Substitutions at the interface between an antibody Fv and a multi-ubiquitin domain-containing protein

The starting design was an antibody Fv modelled against a multi-ubiquitin domain-containing protein from Actinomycetes. Its heavy chain covered a largely acidic surface, while its light chain lay against neighbouring lysines. All structures were computed rather than measured, and each substitution's effect on binding was likewise judged computationally.

Target sequence: MSDSEKRKLIHFTIDGKQYTTRDDDQEAASLLRLAGIDPIQYDLARRKKDGETKTIKDDKIVEIKDGDVFFTVRQNATVG

Starting design: VH: QITLKESGPTLVKPTQTLTLTCTFSGFPPRKRGGPASWIRQPPGKALEWLASIYSDDYKYYNPSLKSRLTVTKDTSKNQVVLTMTNMDPVDTATYYCARAGRNGSLYWGQGTLVTVSS VL: DIQMTQSPSSLSTSVGDRVTITCRASQDISDNLAWYQQKPGKAPKLLIYDADNLASGVASRFSGSGSGTDFTFTISSLQPEDVATYFCQQKLILPQTFGQGTKLEIK

Co-folded model of the target and the binder:
């Protein structure tokens, strides 16, 4: 079996919509494109267990865990 | 140990196509999500970004060079390939590949000097 | 394209001195600025990312500050091994662009 076939399927959400992957390391920009969101104007954000949110820059690697909740936030510096 | 190495010709003639390969090694399995970039530096001059490719195969090109550049990847070989058409002596530069890692890490190859002359 | 203007273009100073290099972006880039050190014949080395974060394994005498258009890179106490050219880079708006560099030498 290939390594991809052995990997556990990971479930996560972006802006409330359900996604799955077996690749647990992806750029924030790649996750934005998966959700149909323009990385030039938006950032990915992750909800932490304590309810706080953390914005993740486009080229940063996101470690995706089962049950992760993401949403999108418009970039302040590109508005104008 | 994470390493990047550029390979390809060091001398090309004007109008020829340059093909450079960047080979990655030492990245942990399943930790290959960072974007890869090609950046060049003419002797004694500033760095110039050429192209980047993301794990979802999305590509960005420097607009001033876009018609001459193609970046592709082969994940099975851990390689990213740059093709640049219609080379000119002004394109003489050291060509670097670079790749983002976790935790604010950025890895660069050693660079390869490409001389474009008759 | 965003132009990155560094000042000064070269600097000669003494071991132990405080060194300050500035970088100005032609547009607001928030904190999307990196600083690099490059020695002759070598690839650039990332020192500072996101304007003020020290990269892994980088000595604490290096620091960065600023946001928007005006950014500062500082070496608190110059060491002999710090002789190099230093570049800023913006990563917010494509094409990513670099400053022209500041050549740092010791008197």
């Amino acid at each position: 079996m290939s390594d991809s076939e052995k990997r556990k399927l990971i479930h996560f959400t972006i802006d409330g919509k359900q996604y799955t992957t077996r690749d647990d390391d992806q750029e924030a920009a790649s996750l934005l494109r998966l959700a149909g969101i323009d990385p030039i104007q938006y950032d990915l954000a992750r909800r932490k267990k304590d309810g706080e949110t953390k914005t993740i820059k486009d080229d940063k690697i996101v470690e995706i865990k089962d049950g992760d909740v993401f949403f999108t936030v418009r970039q302040n510096a590109t508005v104008g | 140990q994470i390493t990047l190495k550029e390979s390809g010709p060091t001398l090309v003639k004007p109008t020829q196509t340059l093909t450079l390969t960047c080979t990655f090694s030492g990245f942990p399995p399943r930790k290959r999500g960072g974007p890869a970039s090609w950046i060049r530096q003419p002797p004694g001059k500033a760095l110039e970004w050429l192209a980047s490719i993301y794990s979802d195969d999305y590509k960005y090109y420097n607009p001033s060079l876009k018609s001459r550049l193609t970046v592709t990847k082969d994940t099975s070989k851990n390689q990213v390939v740059l093709t640049m058409t219609n080379m000119d002596p002004v394109d003489t530069a050291t060509y670097y590949c670079a790749r983002a890692g976790r935790n604010g890490s950025l890895y660069w190859g050693q660079g390869t000097l490409v001389t474009v002359s008759s | 394209d965003i132009q990155m203007t560094q000042s000064p273009s070269s600097l000669s100073t003494s071991v132990g001195d405080r060194v300050t290099i500035t970088c100005r972006a032609s547009q607001d880039i928030s904190d999307n600025l990196a600083w690099y050190q490059q020695k002759p014949g070598k690839a650039p080395k990332l020192l500072i990312y996101d304007a003020d974060n020290l990269a892994s394994g980088v000595a604490s005498r290096f620091s960065g500050s600023g946001s928007g258009t005006d950014f500062t890179f500082t070496i608190s106490s110059l060491q002999p091994e710090d002789v190099a050219t230093y570049f800023c880079q913006q990563k917010l708006i494509l094409p990513q662009t670099f400053g022209q560099g500041t050549k740092l030498e010791i008197k």

Residues are numbered sequentially along each chain. Heavy-chain Lys31 and Arg102 formed salt bridges within the target's acidic cluster of Asp24, Asp25 and Glu63, and CDR-H2 lay along target Glu27 and the helix bearing Ala29, Ser30 and Arg33. The light chain paired opposite charges with target Lys57, Asp59 and Lys60. Each mutant was made from, and compared with, the best design so far, called the template.

The first mutant combined heavy-chain P35H/R102M with light-chain D50A. Pro35 had rested on target Glu27 and Asp59, Arg102 had bridged to target Asp25 and Glu63, and Asp50 had paired with target Lys57 and Lys60. The calculation strongly disfavored it. The Fv could not be placed reliably, plausibly because complementary charges had been removed from both chains.

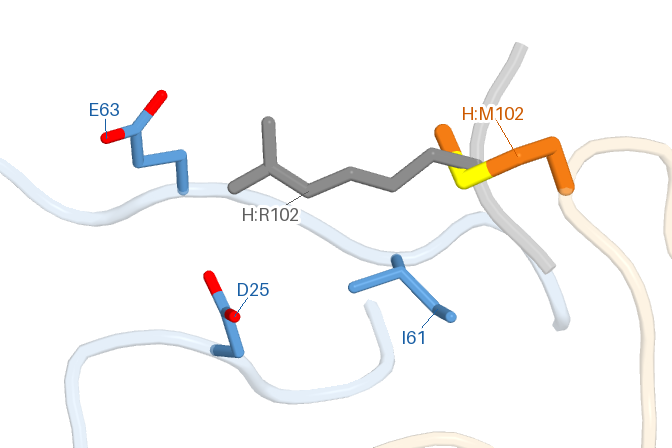
Heavy-chain R102M beside target Asp25, Ile61 and Glu63, with the old side chain gray, the new one orange and target residues blue. Only one of the repeated predictions is pictured each time, with dashes for its possible hydrogen bonds; a bond that most other predictions lack is treated as absent in the text.

Light-chain L94D replaced a CDR-L3 leucine that had no persistent target contact. This mutant was a better predicted binder and became the template. The aspartate found no steady partner either, although heavy-chain Arg30 gained a hydrogen bond to the backbone of target Arg22 and heavy-chain Lys31 lost its salt bridge to target Asp25. These contacts did not clearly explain the gain.

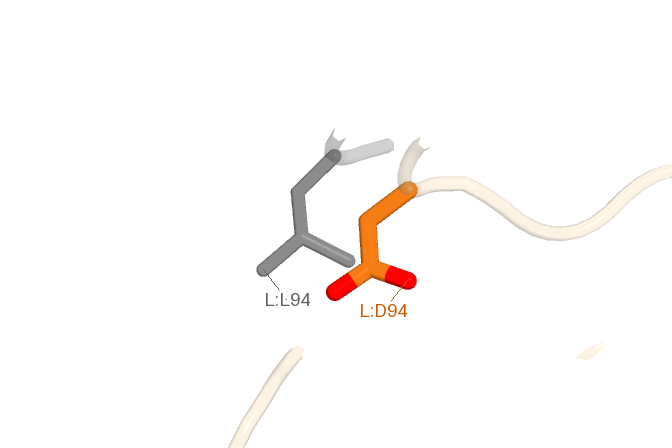
Light-chain L94D, with no target residue near enough to draw.

Light-chain S30G/N32D altered CDR-L1, where Ser30 had no regular partner and Asn32 hydrogen-bonded to target Lys57. The modelled interaction got weaker. Asp32 did form a salt bridge with Lys57, but light-chain Asp31 and Asp50 already served that lysine, so another carboxylate may have cost more in repulsion and desolvation than it returned.

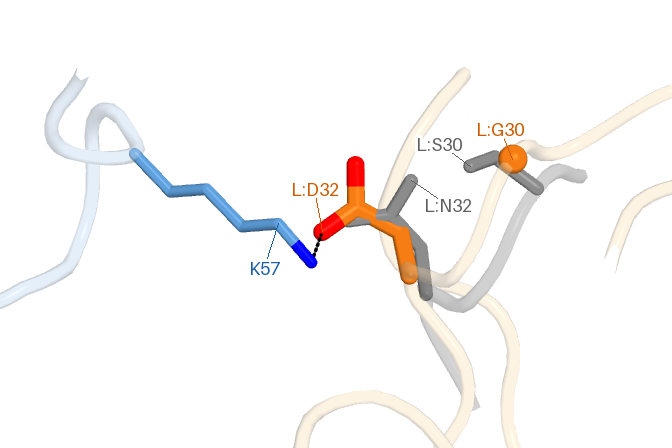
Light-chain S30G/N32D with target Lys57.

Heavy-chain P35K/G101L replaced the proline lying against target Glu27 and Asp59 and a glycine that grazed target Ile61. The pair was computed to be unfavorable. Lys35 made a backbone hydrogen bond to Glu27 and Leu101 still only brushed Ile61, while heavy-chain Tyr54 lost its packing against target Ala29 and Asp59. New polar contacts elsewhere apparently did not make up for the looser fit.

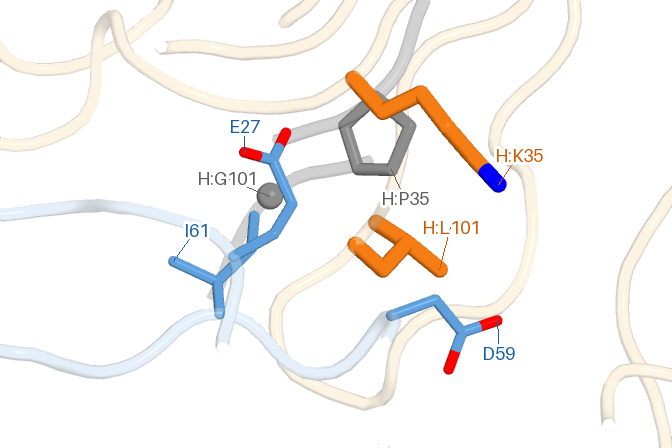
Heavy-chain P35K/G101L with target Glu27, Asp59 and Ile61.

Heavy-chain A100E/R102H changed CDR-H3, where Ala100 skimmed target Ile61 and Arg102 lay across it while pairing with target Asp25 and Glu63. The result was a far poorer predicted binder. The Fv sat differently, with Glu100 against target Arg22 and His102 meeting target Gln26 and Leu34. In this template, the combined shift toward negative charge may have unsettled the loop on an acidic surface.

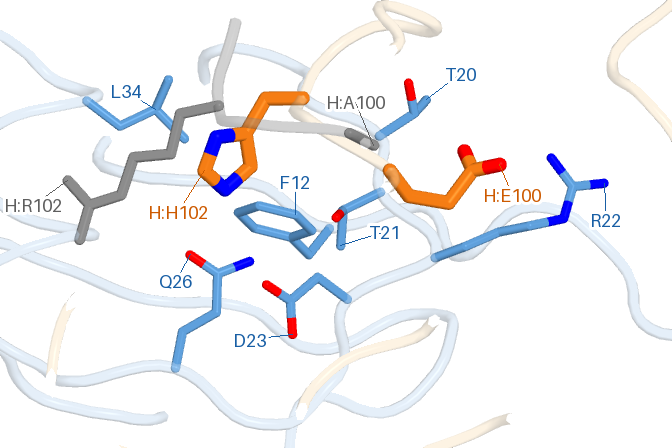
Heavy-chain A100E/R102H near target Arg22, Gln26 and Leu34, with the old binder laid onto the new pose.

In heavy-chain R30N/S55N, the outgoing arginine had paired with target Asp24 and bonded to the backbone of target Lys8 and Arg22, and the serine had hydrogen-bonded to target Glu27 and Ser30. Predicted binding was essentially unchanged, and the template was retained. Asn30 made little contact, but Asn55 kept hold of Glu27, and a new bond from heavy-chain Arg32 to the backbone of target Asp25 may have helped offset the losses.

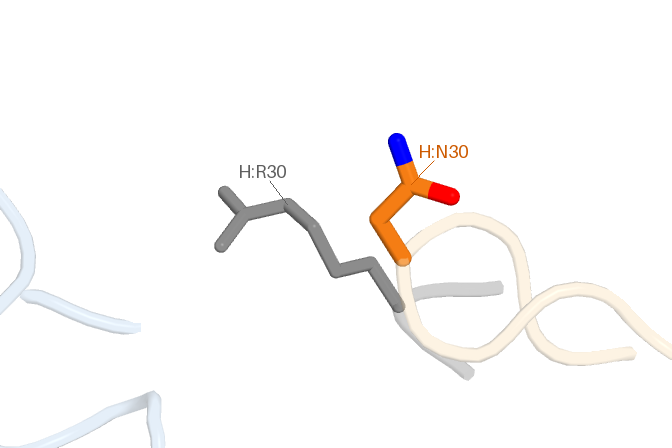
Heavy-chain R30N, with the old binder laid onto the new pose and no target residue in range.

Heavy-chain R30L/G33M/D56S removed the same Arg30, a glycine at the edge of target Asp25, Glu27 and Ile61, and an aspartate that bonded to target Ser30 and Arg33. It was expected to hurt greatly. No dependable binding mode emerged. Loss of the Arg33 salt bridge and crowding at heavy-chain position 33 were both plausible causes.

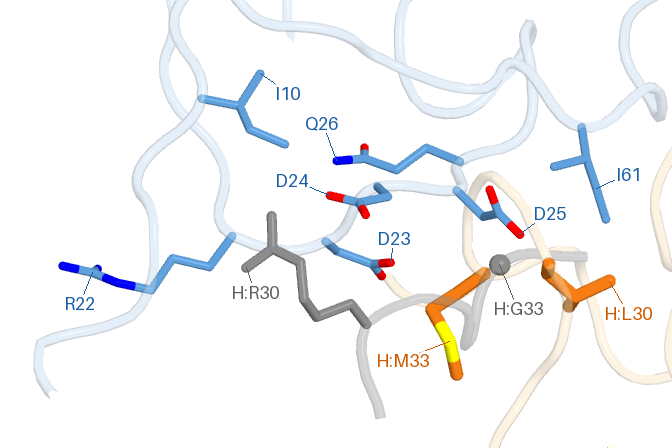
Heavy-chain R30L/G33M laid onto the earlier pose, near target Arg22 through Gln26 and Ile61.

Heavy-chain G34L was paired with light-chain Y49F. The glycine had made only glancing contact with target Glu27 and Ile61, as had the framework tyrosine with target Lys60. The modelled interaction became much weaker. Phe49 stayed near Lys60, but heavy-chain Leu34 had no stable partner, and heavy-chain Pro35 and Tyr54 lost packing against target Asp59 and Ala29, respectively. CDR-H1 may need glycine's small size or flexibility here, though neither substitution was tested alone.

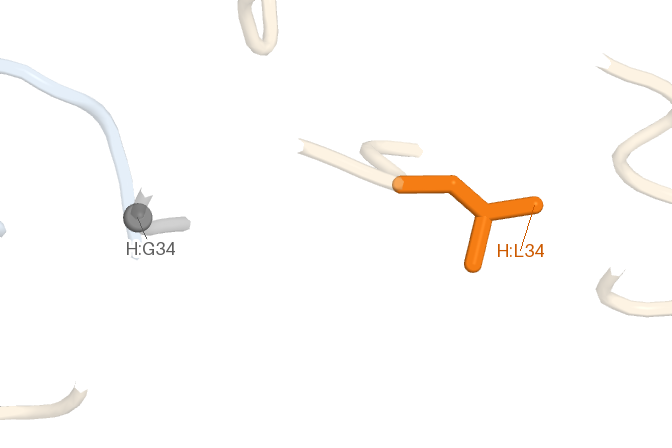
Heavy-chain G34L, with the old binder laid onto the new pose and no target residue close enough to show.

Light-chain S30G was then made by itself, at a serine with no lasting target contact. It was computed to be neutral and was not adopted. The glycine was equally uninvolved, which pointed to N32D as the likely liability in the earlier pair.

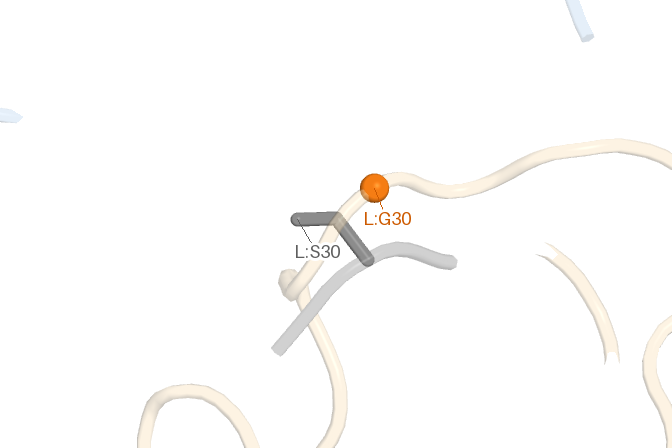
Light-chain S30G, with no target residue within drawing distance.

Heavy-chain D56Y with light-chain N32E replaced the aspartate engaging target Ser30 and Arg33 and the asparagine bonded to target Lys57. The combination was computed to be highly unfavorable. The complex could not be modelled with confidence, perhaps because a bulky ring had displaced a salt bridge while another acid crowded the carboxylates around Lys57.

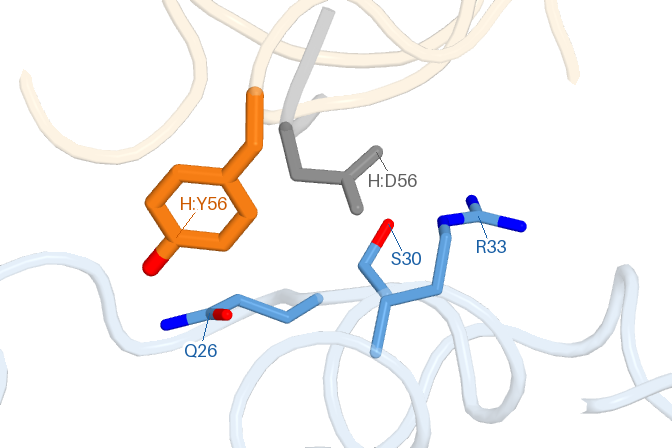
Heavy-chain D56Y laid onto the earlier pose, with target Gln26, Ser30 and Arg33.

Heavy-chain R30G/G33P/Y58T exchanged the arginine paired with target Asp24, the glycine bordering target Asp25, and a tyrosine lying against target Arg33. This mutant was a much poorer predicted binder. Thr58 still touched Arg33 and hydrogen-bonded to it, but Gly30 and Pro33 scarcely reached the target, and heavy-chain Tyr54 and Ser55 lost contacts with target Asp59 and Ser30, respectively. Altered backbone preferences in CDR-H1 may have disturbed the adjacent loop.

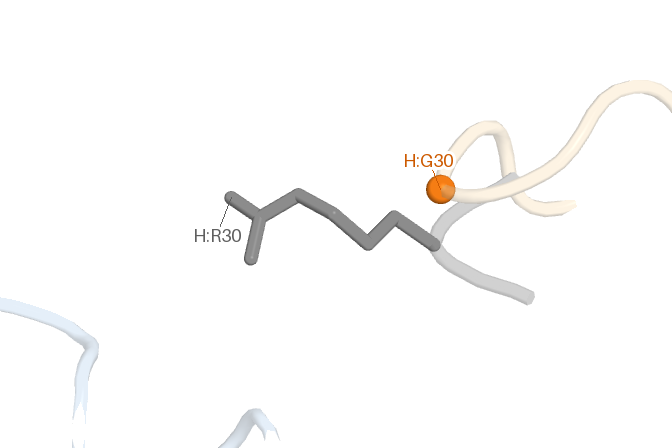
Heavy-chain R30G, with the old binder laid onto the new pose and no target residue nearby.

Heavy-chain R32W/R102H was combined with light-chain S30G. Arg32 had only grazed target Asp23, Arg102 had bridged to target Asp25 and Glu63, and the serine had no steady partner. The calculation favored this mutant, and all three substitutions were carried forward. His102 hydrogen-bonded to Asp25 and preserved packing against target Ile61 and Glu63. Trp32 touched the target lightly, while neighbouring Gly33 gained a backbone hydrogen bond to Asp25. Better seating of CDR-H1 may have contributed, and position 102 evidently did not require arginine.

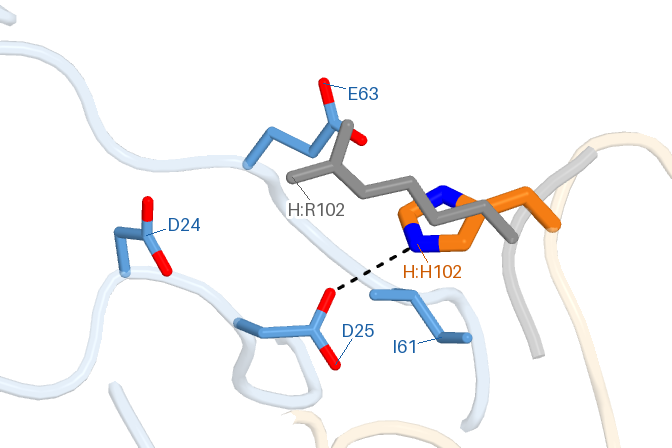
Heavy-chain R102H with target Asp24, Asp25, Ile61 and Glu63.

Heavy-chain G104D and light-chain Q96K placed charges at CDR3 positions that had lacked consistent target contacts. The modelled interaction got stronger, and this mutant became the template. Asp104 formed a salt bridge with target Lys60, and Lys96 took over target Asp59 from light-chain Lys91. Heavy-chain Tyr54 also gained a hydrogen bond to Asp59. Matching adjacent, opposite charges on the target loop was the likely benefit, although the share of each substitution was unknown.

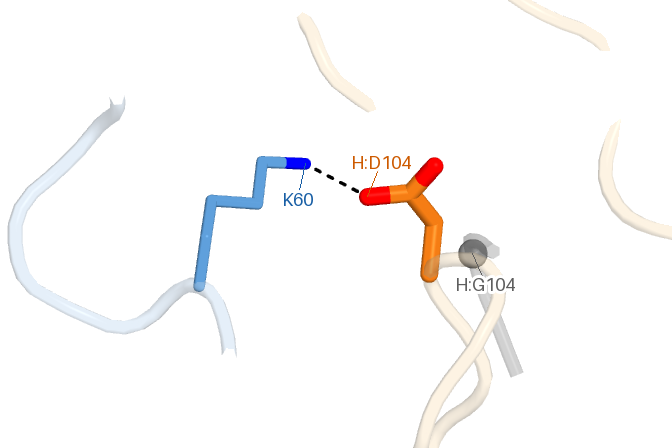
Heavy-chain G104D with target Lys60.

Heavy-chain K31N replaced a lysine that now paired with target Asp24 and Glu63 and leaned on target Asp25. This single substitution was strongly disfavored by the calculation. Asn31 hydrogen-bonded to Asp24 and stayed against Asp25, but the salt bridges vanished, as did backbone bonds from heavy-chain Gly33 and Gly34 to target Asp25 and Glu27. A long, positive side chain appeared to anchor the loop in the acidic cluster.

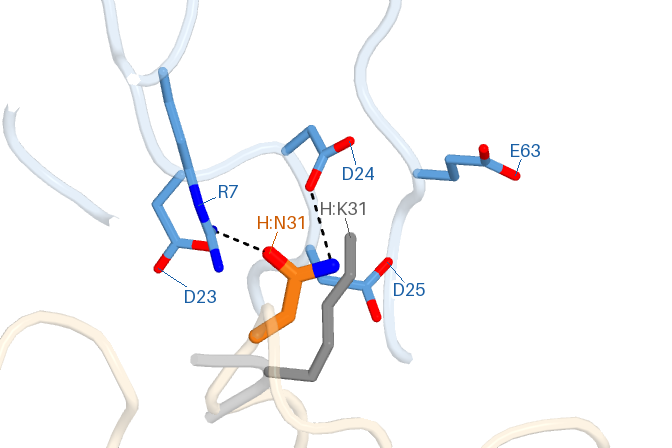
Heavy-chain K31N with target Arg7, Asp23, Asp24, Asp25 and Glu63.

Heavy-chain A100E was next joined to light-chain P95T. The alanine had lightly touched target Ile61, and the proline had no sustained contact. The pair was expected to help and entered the template. Glu100 sat near the like-charged target Asp59 and Thr95 had no steady partner, but light-chain Ile93 now nestled against target Pro39, Ile40 and Asp58. Removing the proline may have let CDR-L3 settle, and light-chain Lys96, absent when A100E was first tried, may have made the extra acid tolerable.

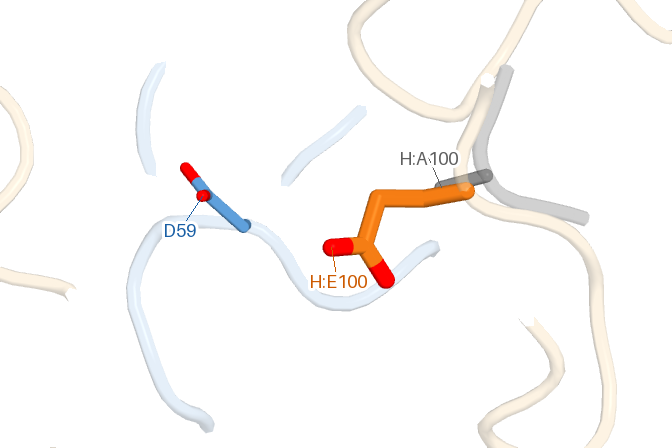
Heavy-chain A100E with target Asp59.

Heavy-chain D56N with light-chain K91V neutralized the aspartate bonded to target Ser30 and Arg33 and removed a lysine by now marginal to target Asp59. The modelled interaction got far weaker, and no reliable placement was found. Every mutant lacking heavy-chain Asp56 had fared this way, suggesting that its charge mattered, although each carried other substitutions too.

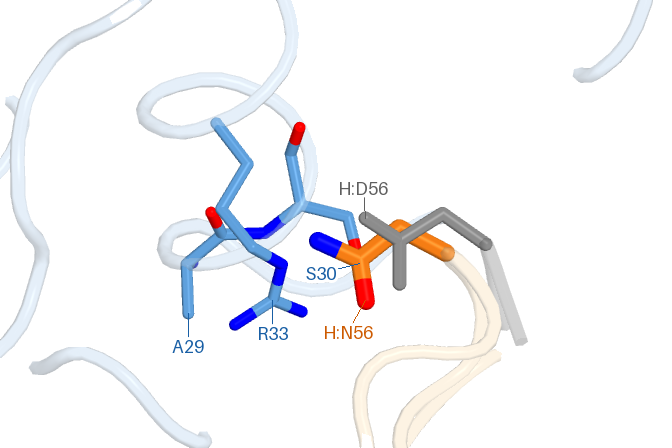
Heavy-chain D56N laid onto the earlier pose, with target Ala29, Ser30 and Arg33.

The best design therefore carried heavy-chain R32W/A100E/R102H/G104D and light-chain S30G/L94D/P95T/Q96K. It was a far better predicted binder than the starting Fv, and its interface was modelled with confidence.

Final design: VH: QITLKESGPTLVKPTQTLTLTCTFSGFPPRKWGGPASWIRQPPGKALEWLASIYSDDYKYYNPSLKSRLTVTKDTSKNQVVLTMTNMDPVDTATYYCAREGHNDSLYWGQGTLVTVSS VL: DIQMTQSPSSLSTSVGDRVTITCRASQDIGDNLAWYQQKPGKAPKLLIYDADNLASGVASRFSGSGSGTDFTFTISSLQPEDVATYFCQQKLIDTKTFGQGTKLEIK

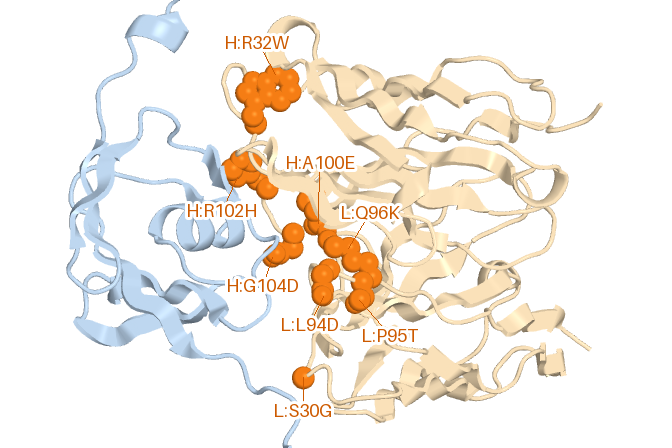
The final complex, with the target pale blue, the binder pale orange and side chains that differ from the start as orange spheres.

Against this target, the predictions favored charges matched patch by patch. The clearest case was heavy-chain Lys31, facing target Asp24 and Glu63. At the target helix they favored heavy-chain Asp56 opposite Ser30 and Arg33, supported by heavy-chain Tyr58 and Tyr60. Target Asp59 and Lys60 were best met by light-chain Lys96 and heavy-chain Asp104, and target Lys57 by light-chain Asp31 and Asp50 with a neutral Asn32. Heavy-chain position 102 accepted arginine or, in a suitable context, histidine, both able to cover target Ile61 while bonding to nearby acids.

The predictions also favored a close fit, with heavy-chain Gly33, Gly34 and Pro35 running along target Asp25 and Glu27, heavy-chain Tyr54 and Ser55 holding Glu27, and light-chain Ile93 against target Pro39 and Ile40. They argued against neutralizing heavy-chain Lys31 and, on the evidence of combined substitutions, against replacing heavy-chain Asp56, enlarging heavy-chain residues 33 to 35, or adding another acid beside target Lys57.